# Designing an antibody Fv against a RelE/ParE family toxin

The target is a type II toxin-antitoxin system RelE/ParE family toxin from Betaproteobacteria.

Target sequence: MPGKASPAPPSANRPAASSPSMPRTRKPLELSPRAAREYHAELEYIAADDPHAAGLVFSRVERTLDLIERNPEIGTPGRLPGTREWPVARTSLTVIYRLRPTKIQVARILHQRRKFP

Starting Fv, with each chain numbered sequentially: VH: DVQLQESGPSLVKPSQTLSLTCSVTGDSISRGLWSWIRKFPGNRLEYMGYVILEGFTYYNPSLKSRISITRDTSKNQYYLDLNSVTTEDTATYYCANTNFDYWGQGTLVTVSA VL: DIVLTQSPATLSVTPGNSVSLSCRASQSVGDGLHWYQQKSHESPRLLIKAASESVSGIPSRFSGSGSGTDFTLSINSVETEDFGMYFCQQFNLKSVTFGGGTKLEIK

Modelled complex:
Amino acid sequence: MPGKASPAPPSANRPAASSPSMPRTRKPLELSPRAAREYHAELEYIAADDPHAAGLVFSRVERTLDLIERNPEIGTPGRLPGTREWPVARTSLTVIYRLRPTKIQVARILHQRRKFP
Amino acid sequence: DVQLQESGPSLVKPSQTLSLTCSVTGDSISRGLWSWIRKFPGNRLEYMGYVILEGFTYYNPSLKSRISITRDTSKNQYYLDLNSVTTEDTATYYCANTNFDYWGQGTLVTVSA
Amino acid sequence: DIVLTQSPATLSVTPGNSVSLSCRASQSVGDGLHWYQQKSHESPRLLIKAASESVSGIPSRFSGSGSGTDFTLSINSVETEDFGMYFCQQFNLKSVTFGGGTKLEIK
């Protein structure tokens, strides 16, 4: 399941990075060990009953992570101090992340315990 | 742009371990799904396996106890080890990313005495 | 494991004509089926994702349809550059398989 459709390019007029130490204007996105375990556990849980649905969830999470990487300020203030949150569309998952000086750190990927409204 | 490149020996003797490296630029292997695929003579493709997240793996059951896929995020590389090779493992080996929209150029590995 | 059966094994066509290639799955894969082209001495190239989604940089003459178990790749007005192998692939994290391929060749 591909997670990266051809996203629209950023509308910003910023050029590509002109310095070897900053080849791009965005910070890399990385998952904490805890977020990685939570993400993997959710994929395995879904795949036990419906491997196709697990693939869709994977694609949707990857798309959301790409969106956050390109637009780190979109997240709303999170439940955890110092974090931002952004939901994974058409899933019960939410990405909880922090903006660090050199990276975007995904702190948690939490399964919502209640059904969507 | 993402680029993947395979490297390793082109000739391996039967019963040895085939070891290949995929070097990735333009994206971080610390997230996403990173794959090995091979093409046999006769144009049949076989998915070999992937590594994901903190090094969790999936392996094609046909390769079961012979395959190992690992990674080194500090080098942005991931690896294929295929043990106990035979001439039937002669193939072109590819690495590919999460979406399979970026593939390495492929490397032919011949297993021959 | 999920088996993908592609037919025909070989399809001969005169450039300018349109063709359809079939891929059938042994069990439902929803829309999780993808199409690749591989020309001689090249790496596979993704043509269609998720059964029918277009891919940037792929000519519009390529289109995909189907869901569940029956999928079709259509090529309107085949060009000489289109000859080569075509593979379907399914991906669901617990099973990743390719079909056996269809060879598209000049008639």

Every structure and outcome here is a computer prediction, untested by experiment.

## Trial 1: heavy L53I and light L93I

The variant with heavy L53I and light L93I is predicted to bind less tightly than the baseline, our starting design. Heavy L53 rests against target A36, Y39 and H40, and light L93 against target L43, A54 and G55. Isoleucine is just as greasy but branches nearer the backbone, which may spoil either fit. The variant has no reliable pose to check this against.

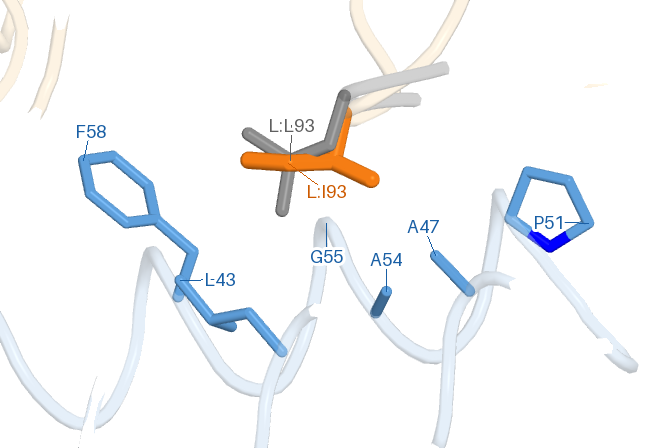
Light L93I near target L43, A54 and G55, with the old side chain gray, the new one orange and target residues blue. In every panel, a dashed line is a polar contact in that particular model; the text goes by what most predictions agree on, which may be fewer bonds.

## Trial 2: heavy L33Y and light F91Q

It would seem that heavy L33Y with light F91Q leaves predicted affinity far lower. Both original residues meet target F58, heavy L33 snugly and light F91 only at a graze. Added bulk and polarity could suit that nonpolar ring poorly, though the variant's placement is too uncertain to tell.

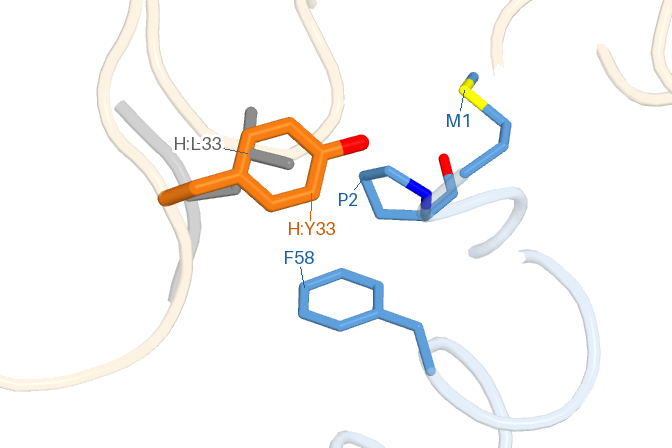
Heavy L33Y with target M1, P2 and F58.

## Trial 3: heavy N99T and light L93V

Against the target, heavy N99T with light L93V is predicted to perform far worse than the baseline. Heavy N99, in CDR-H3, has no lasting target contact to lose. Valine at light 93 may be too short to reach target L43, A54 and G55, but no dependable pose emerges, and either replacement could be responsible.

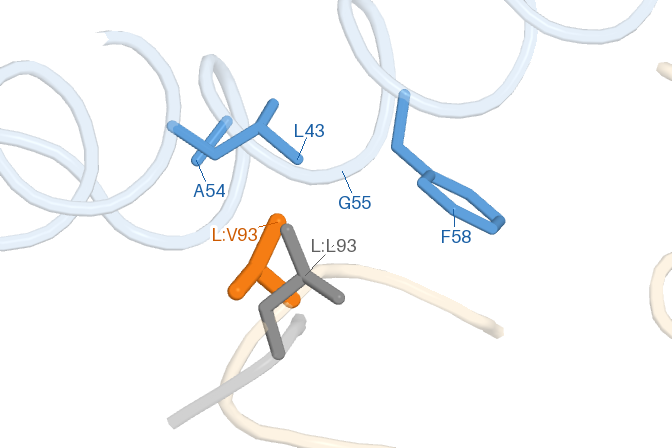
Light L93V with target L43, A54, G55 and F58.

## Trial 4: heavy L33E and light V29N

For heavy L33E with light V29N, the predicted verdict is a badly impaired binder. Glutamate puts a charge where leucine lay against target F58, a plausible cost. Light V29 hydrogen-bonds to target H52 through its backbone, which asparagine could also do in principle. The new contacts remain unresolved.

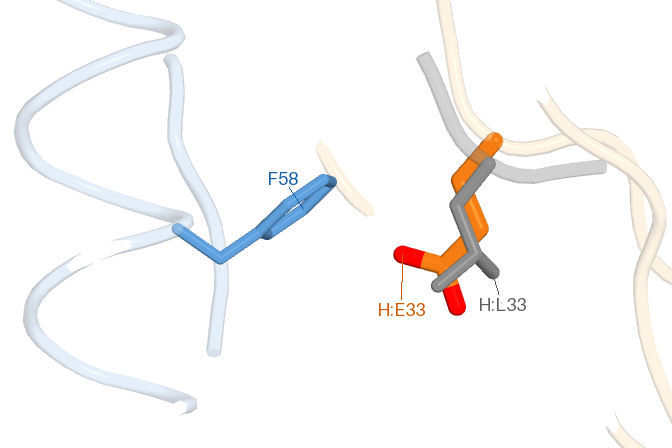
Heavy L33E beside target F58, with the variant laid onto the earlier design's pose.

## Trial 5: heavy F56M and light D31S

With heavy F56M and light D31S, the binder's modelled hold loosens. Heavy F56 sits against target H40, while light D31 only brushes target H52 and L56. Flexible methionine may be a poorer partner for histidine than a flat ring is, but without a trustworthy pose that stays a guess.

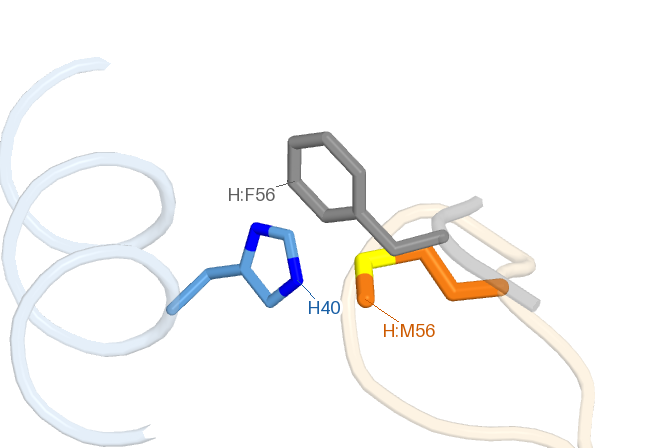
Heavy F56M beside target H40.

## Trial 6: heavy L33I and heavy N99D

Here heavy L33I and heavy N99D lower predicted binding. The first reshapes the side chain touching target F58, and the second adds a negative charge at a position with no stable contact. The model cannot place this variant with confidence. Being hydrophobic may not be enough at heavy 33, although the aspartate could equally be the cause.

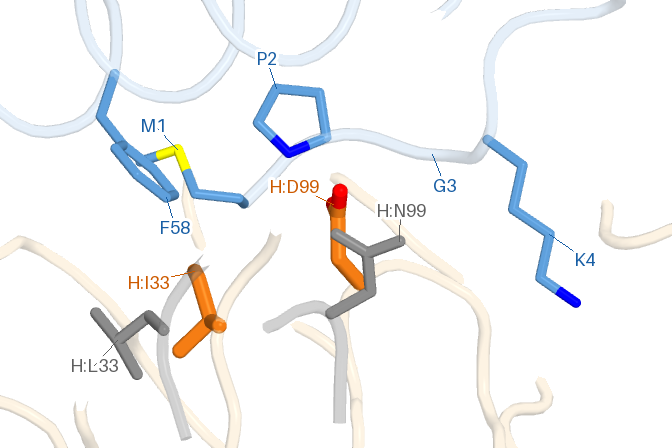
Heavy L33I and N99D with target F58 and the N-terminal residues M1 to K4.

## Trial 7: heavy S30G and heavy R31I

The variant with heavy S30G and heavy R31I is expected to bind less tightly than the baseline. Heavy S30 only skims target E30. Heavy R31, however, lies against target L29, L31 and L65 and forms salt bridges with target E62, D66 and E69. Isoleucine gives up both charge and reach, and glycine may make CDR-H1 floppier. No convincing pose is found.

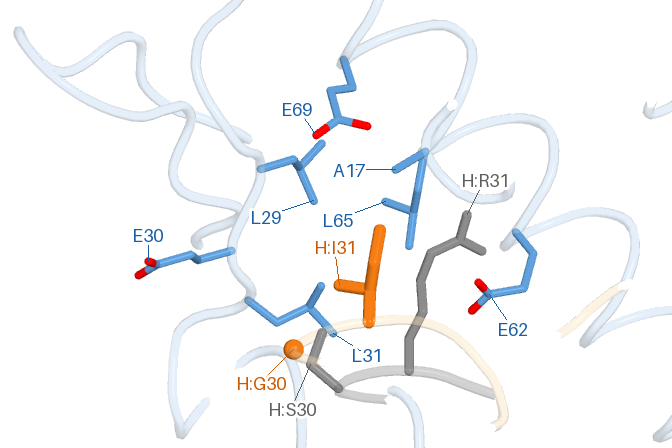
Heavy S30G and R31I with target L29, E30, L31, E62, L65 and E69.

## Trial 8: heavy L33N and heavy F56N

Heavy L33N with heavy F56N appears to leave predicted affinity much lower. Small, polar asparagines replace the side chains that cover target F58 and H40. Lost packing is a reasonable inference, though the variant's pose is uncertain. None of the losing replacements so far is kept, so the starting design remains the baseline.

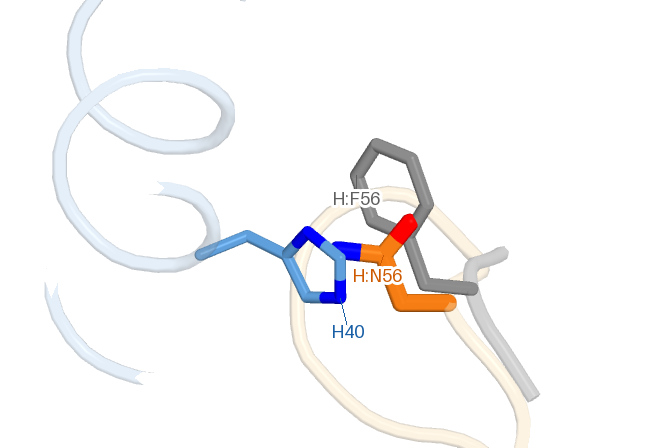
Heavy F56N beside target H40, with the variant laid onto the earlier design's pose.

## Trial 9: heavy R31W and heavy F100R

Against the target, heavy R31W with heavy F100R is predicted to perform far better than the baseline. Tryptophan surrenders arginine's salt bridges, but nestles against target L29, L31, E62, L65 and D66 and hydrogen-bonds to the backbone of target L29. A broad ring with a hydrogen-bond donor plausibly suits this leucine-rich patch. Heavy R100 just reaches target E62, whereas phenylalanine had no consistent contact.

The pose shifts, adding a salt bridge from heavy D27 to target R26 and a hydrogen bond from heavy S30 to the backbone of target L31. The replacements share the credit, and both enter the new baseline.

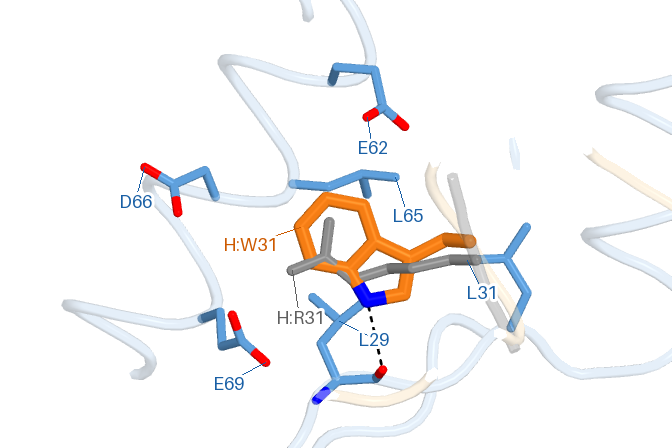
Heavy R31W with target L29, L31, E62, L65, D66 and E69.

## Trial 10: light N92L and light L93E

Light N92L with light L93E yields what is predicted to be a severely impaired binder. In the baseline, light N92 contacts target P51, and light L93 covers target A54, G55 and F58. The variant binds in a different pose, with light L92 making a backbone hydrogen bond to target H52 and light E93 against target L56. The original nonpolar patch probably accommodates a charge poorly.

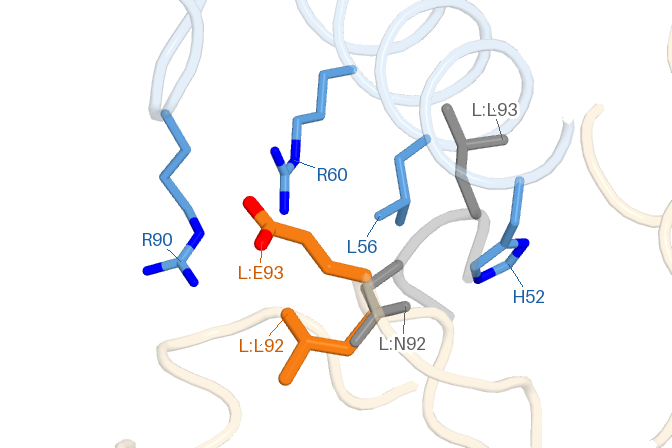
Light N92L and L93E with target H52, L56, R60 and R90, the old binder laid onto the new pose.

## Trial 11: heavy G32N and light F91Y

With heavy G32N and light F91Y, the predicted grip loosens sharply. Heavy G32 makes a backbone hydrogen bond to target E62, while asparagine merely grazes target F58 and E62. Light F91 presses on target F58, while tyrosine only skims target S59. The pose shifts and heavy D27 loses its salt bridge to target R26, so one or both larger residues may crowd the interface.

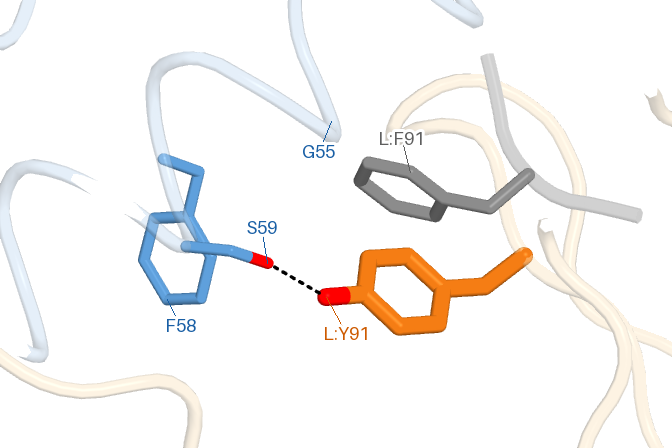
Light F91Y with target G55, F58 and S59.

## Trial 12: heavy F56Q and light G32N

Here heavy F56Q and light G32N raise predicted binding. Heavy F56 lies across target H40, L43 and E44. Glutamine keeps only H40 but hydrogen-bonds to it, perhaps helped by being longer than the asparagine tried earlier. Light G32 hardly reaches target H52, whereas asparagine hydrogen-bonds to that residue's backbone and leans on target L56.

As the pose shifts, heavy E54 meets target A36, heavy R100 forms a salt bridge with target E69, and the backbone of light S28 bonds to target H52. Either replacement may drive the gain, and both join the baseline.

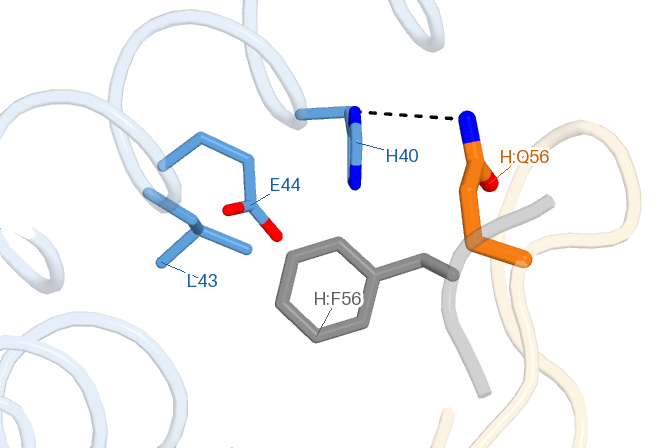
Heavy F56Q with target H40, L43 and E44.

## Trial 13: heavy Q56F and light N92M

The variant with heavy Q56F and light N92M is predicted to bind less tightly than the baseline. Phenylalanine regains target L43 and E44 but cannot keep the hydrogen bond to H40. Methionine only brushes target P51 and H52, where light N92 sat closely. Other contacts vanish too, including a hydrogen bond from heavy N99 to target E62. This fits a preference for glutamine at heavy 56, without isolating it.

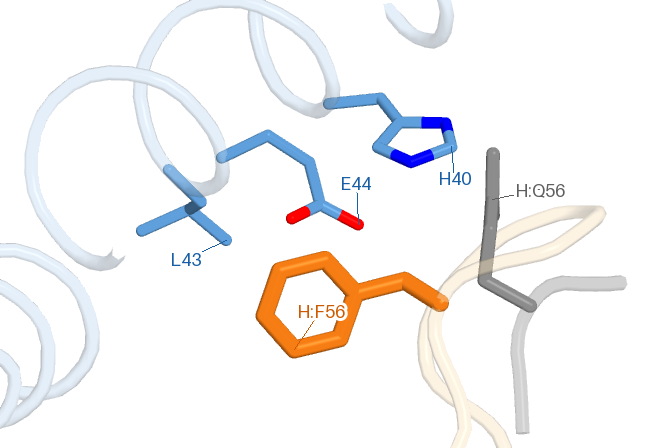
Heavy Q56F with target H40, L43 and E44.

## Trial 14: heavy G32M and light D31L

It would seem that heavy G32M with light D31L leaves modelled affinity far lower. Little changes locally: methionine grazes target E62, as glycine did along with F58, and leucine loses a faint touch on target L56. Elsewhere, heavy N99 and R100 gain packing, but heavy S30 loses its bond to target L31, heavy W31 leaves target D66, and heavy L53 leaves target A36. A side chain at heavy 32 may distort CDR-H1.

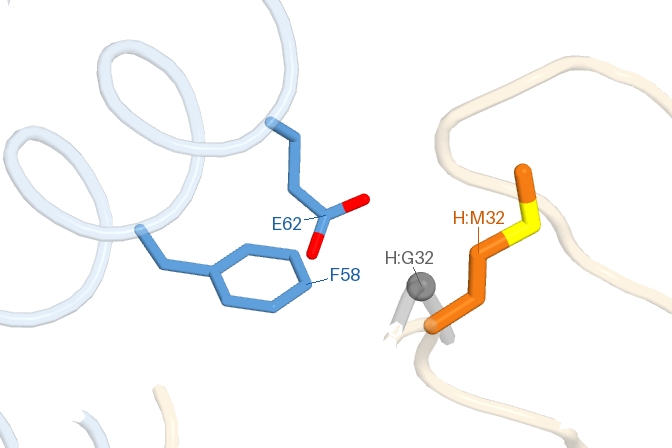
Heavy G32M with target F58 and E62.

## Trial 15: heavy R100E and light F91Q

Against the target, heavy R100E with light F91Q is expected to perform far worse than the baseline. Heavy R100 forms salt bridges with target D66 and E69, despite the like charge of target R70 nearby, so glutamate would probably be repelled there. In a different pose, it pairs with target R63 instead. Light 91 trades packing on target G55 and F58 for hydrogen bonds to target R70 and N71.

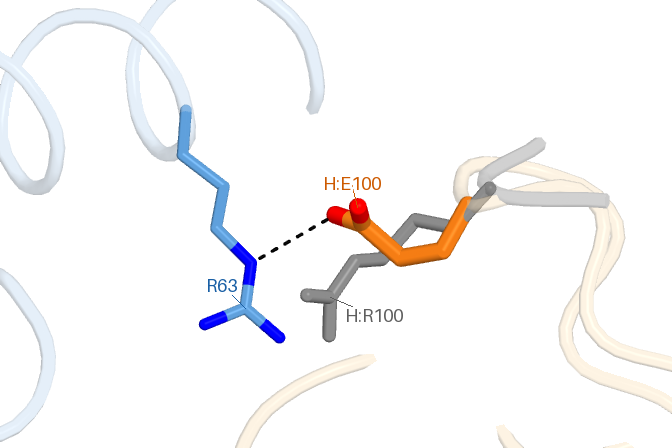
Heavy R100E with target R63, the old binder laid onto the new pose.

## Trial 16: heavy D27K and light F91M

For heavy D27K with light F91M, the predicted verdict is a roughly equivalent binder. Heavy D27 pairs with target R26 but sits near the like-charged target E69, and lysine pairs with E69 instead. Methionine loses light F91's contacts with target G55 and F58. The pose shifts, parting heavy I52, N99 and R100 from target F58, E62 and E69, respectively. The contacts do not readily explain the tie, and the baseline stays.

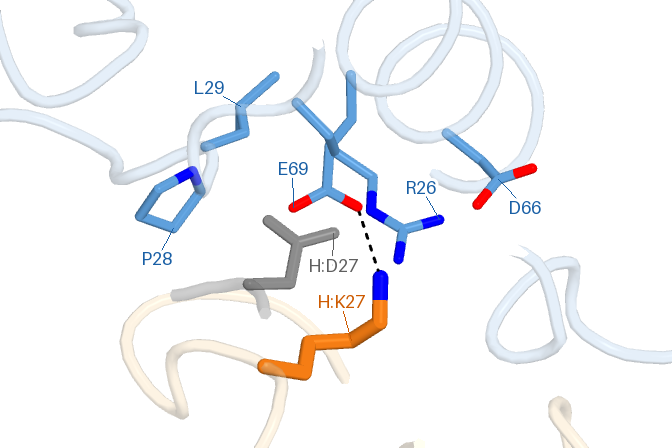
Heavy D27K with target R26, P28, L29, D66 and E69.

## Trial 17: heavy G32P and light F91L

With heavy G32P and light F91L, the computed hold loosens greatly. Proline loses glycine's slight contact with target F58 and E62, while leucine keeps target F58 but not G55. The pose shifts, and light V29 leaves target H52. Since light 91 lost more contact in the previous trial at no net cost, suspicion falls on proline's rigid backbone.

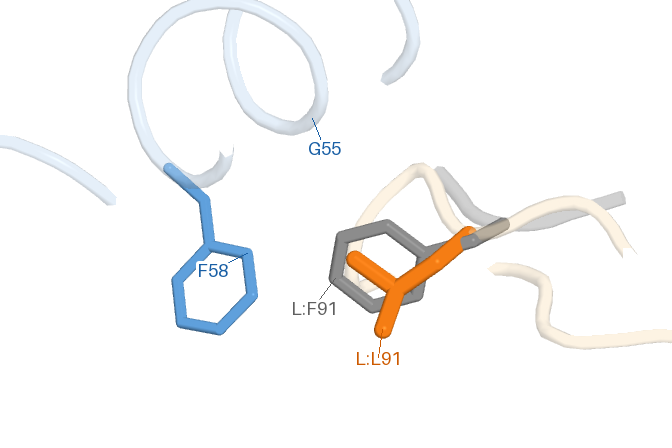
Light F91L with target G55 and F58.

## The best design

The best design comes from trial 12 and carries heavy R31W, F56Q and F100R plus light G32N. It is predicted to bind far better than the start, with a confidently modelled interface.

Final sequence: VH: DVQLQESGPSLVKPSQTLSLTCSVTGDSISWGLWSWIRKFPGNRLEYMGYVILEGQTYYNPSLKSRISITRDTSKNQYYLDLNSVTTEDTATYYCANTNRDYWGQGTLVTVSA VL: DIVLTQSPATLSVTPGNSVSLSCRASQSVGDNLHWYQQKSHESPRLLIKAASESVSGIPSRFSGSGSGTDFTLSINSVETEDFGMYFCQQFNLKSVTFGGGTKLEIK

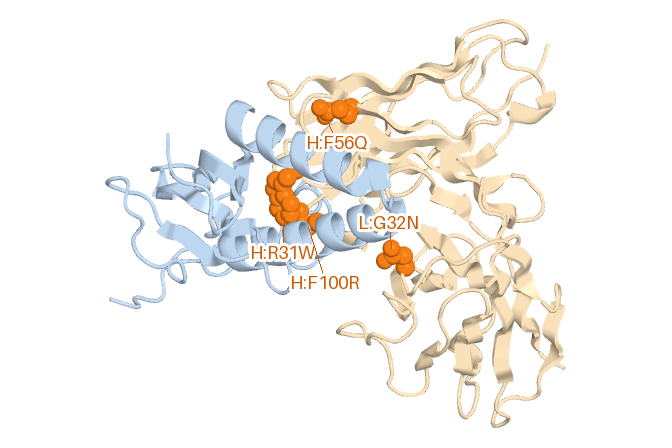
The final complex, with the target pale blue, the binder pale orange and side chains that differ from the start as orange spheres.

## What this target wants

Because replacements came in pairs, preferences at single positions are inferences. The predictions favor tryptophan at heavy 31 against target L29, L31 and L65, with heavy S30 bonding to the target backbone alongside. They favor arginine at heavy 100 facing target D66 and E69, while heavy 27 seems open to either charge.

Around target F58 and the neighboring helical surface, they favor nonpolar side chains: leucine at heavy 33, heavy 53 and light 93, isoleucine at heavy 52, and phenylalanine at light 91, where methionine may be tolerated. At the polar spots, they favor glutamine at heavy 56 for target H40, asparagines at light 32 and 92 around target H52, and the original lysine at light 94 for target E44.

The predictions argue against reversing the charge at heavy 100, replacing glycine at heavy 32, or exchanging the leucines at heavy 33 and light 93, even for close relatives.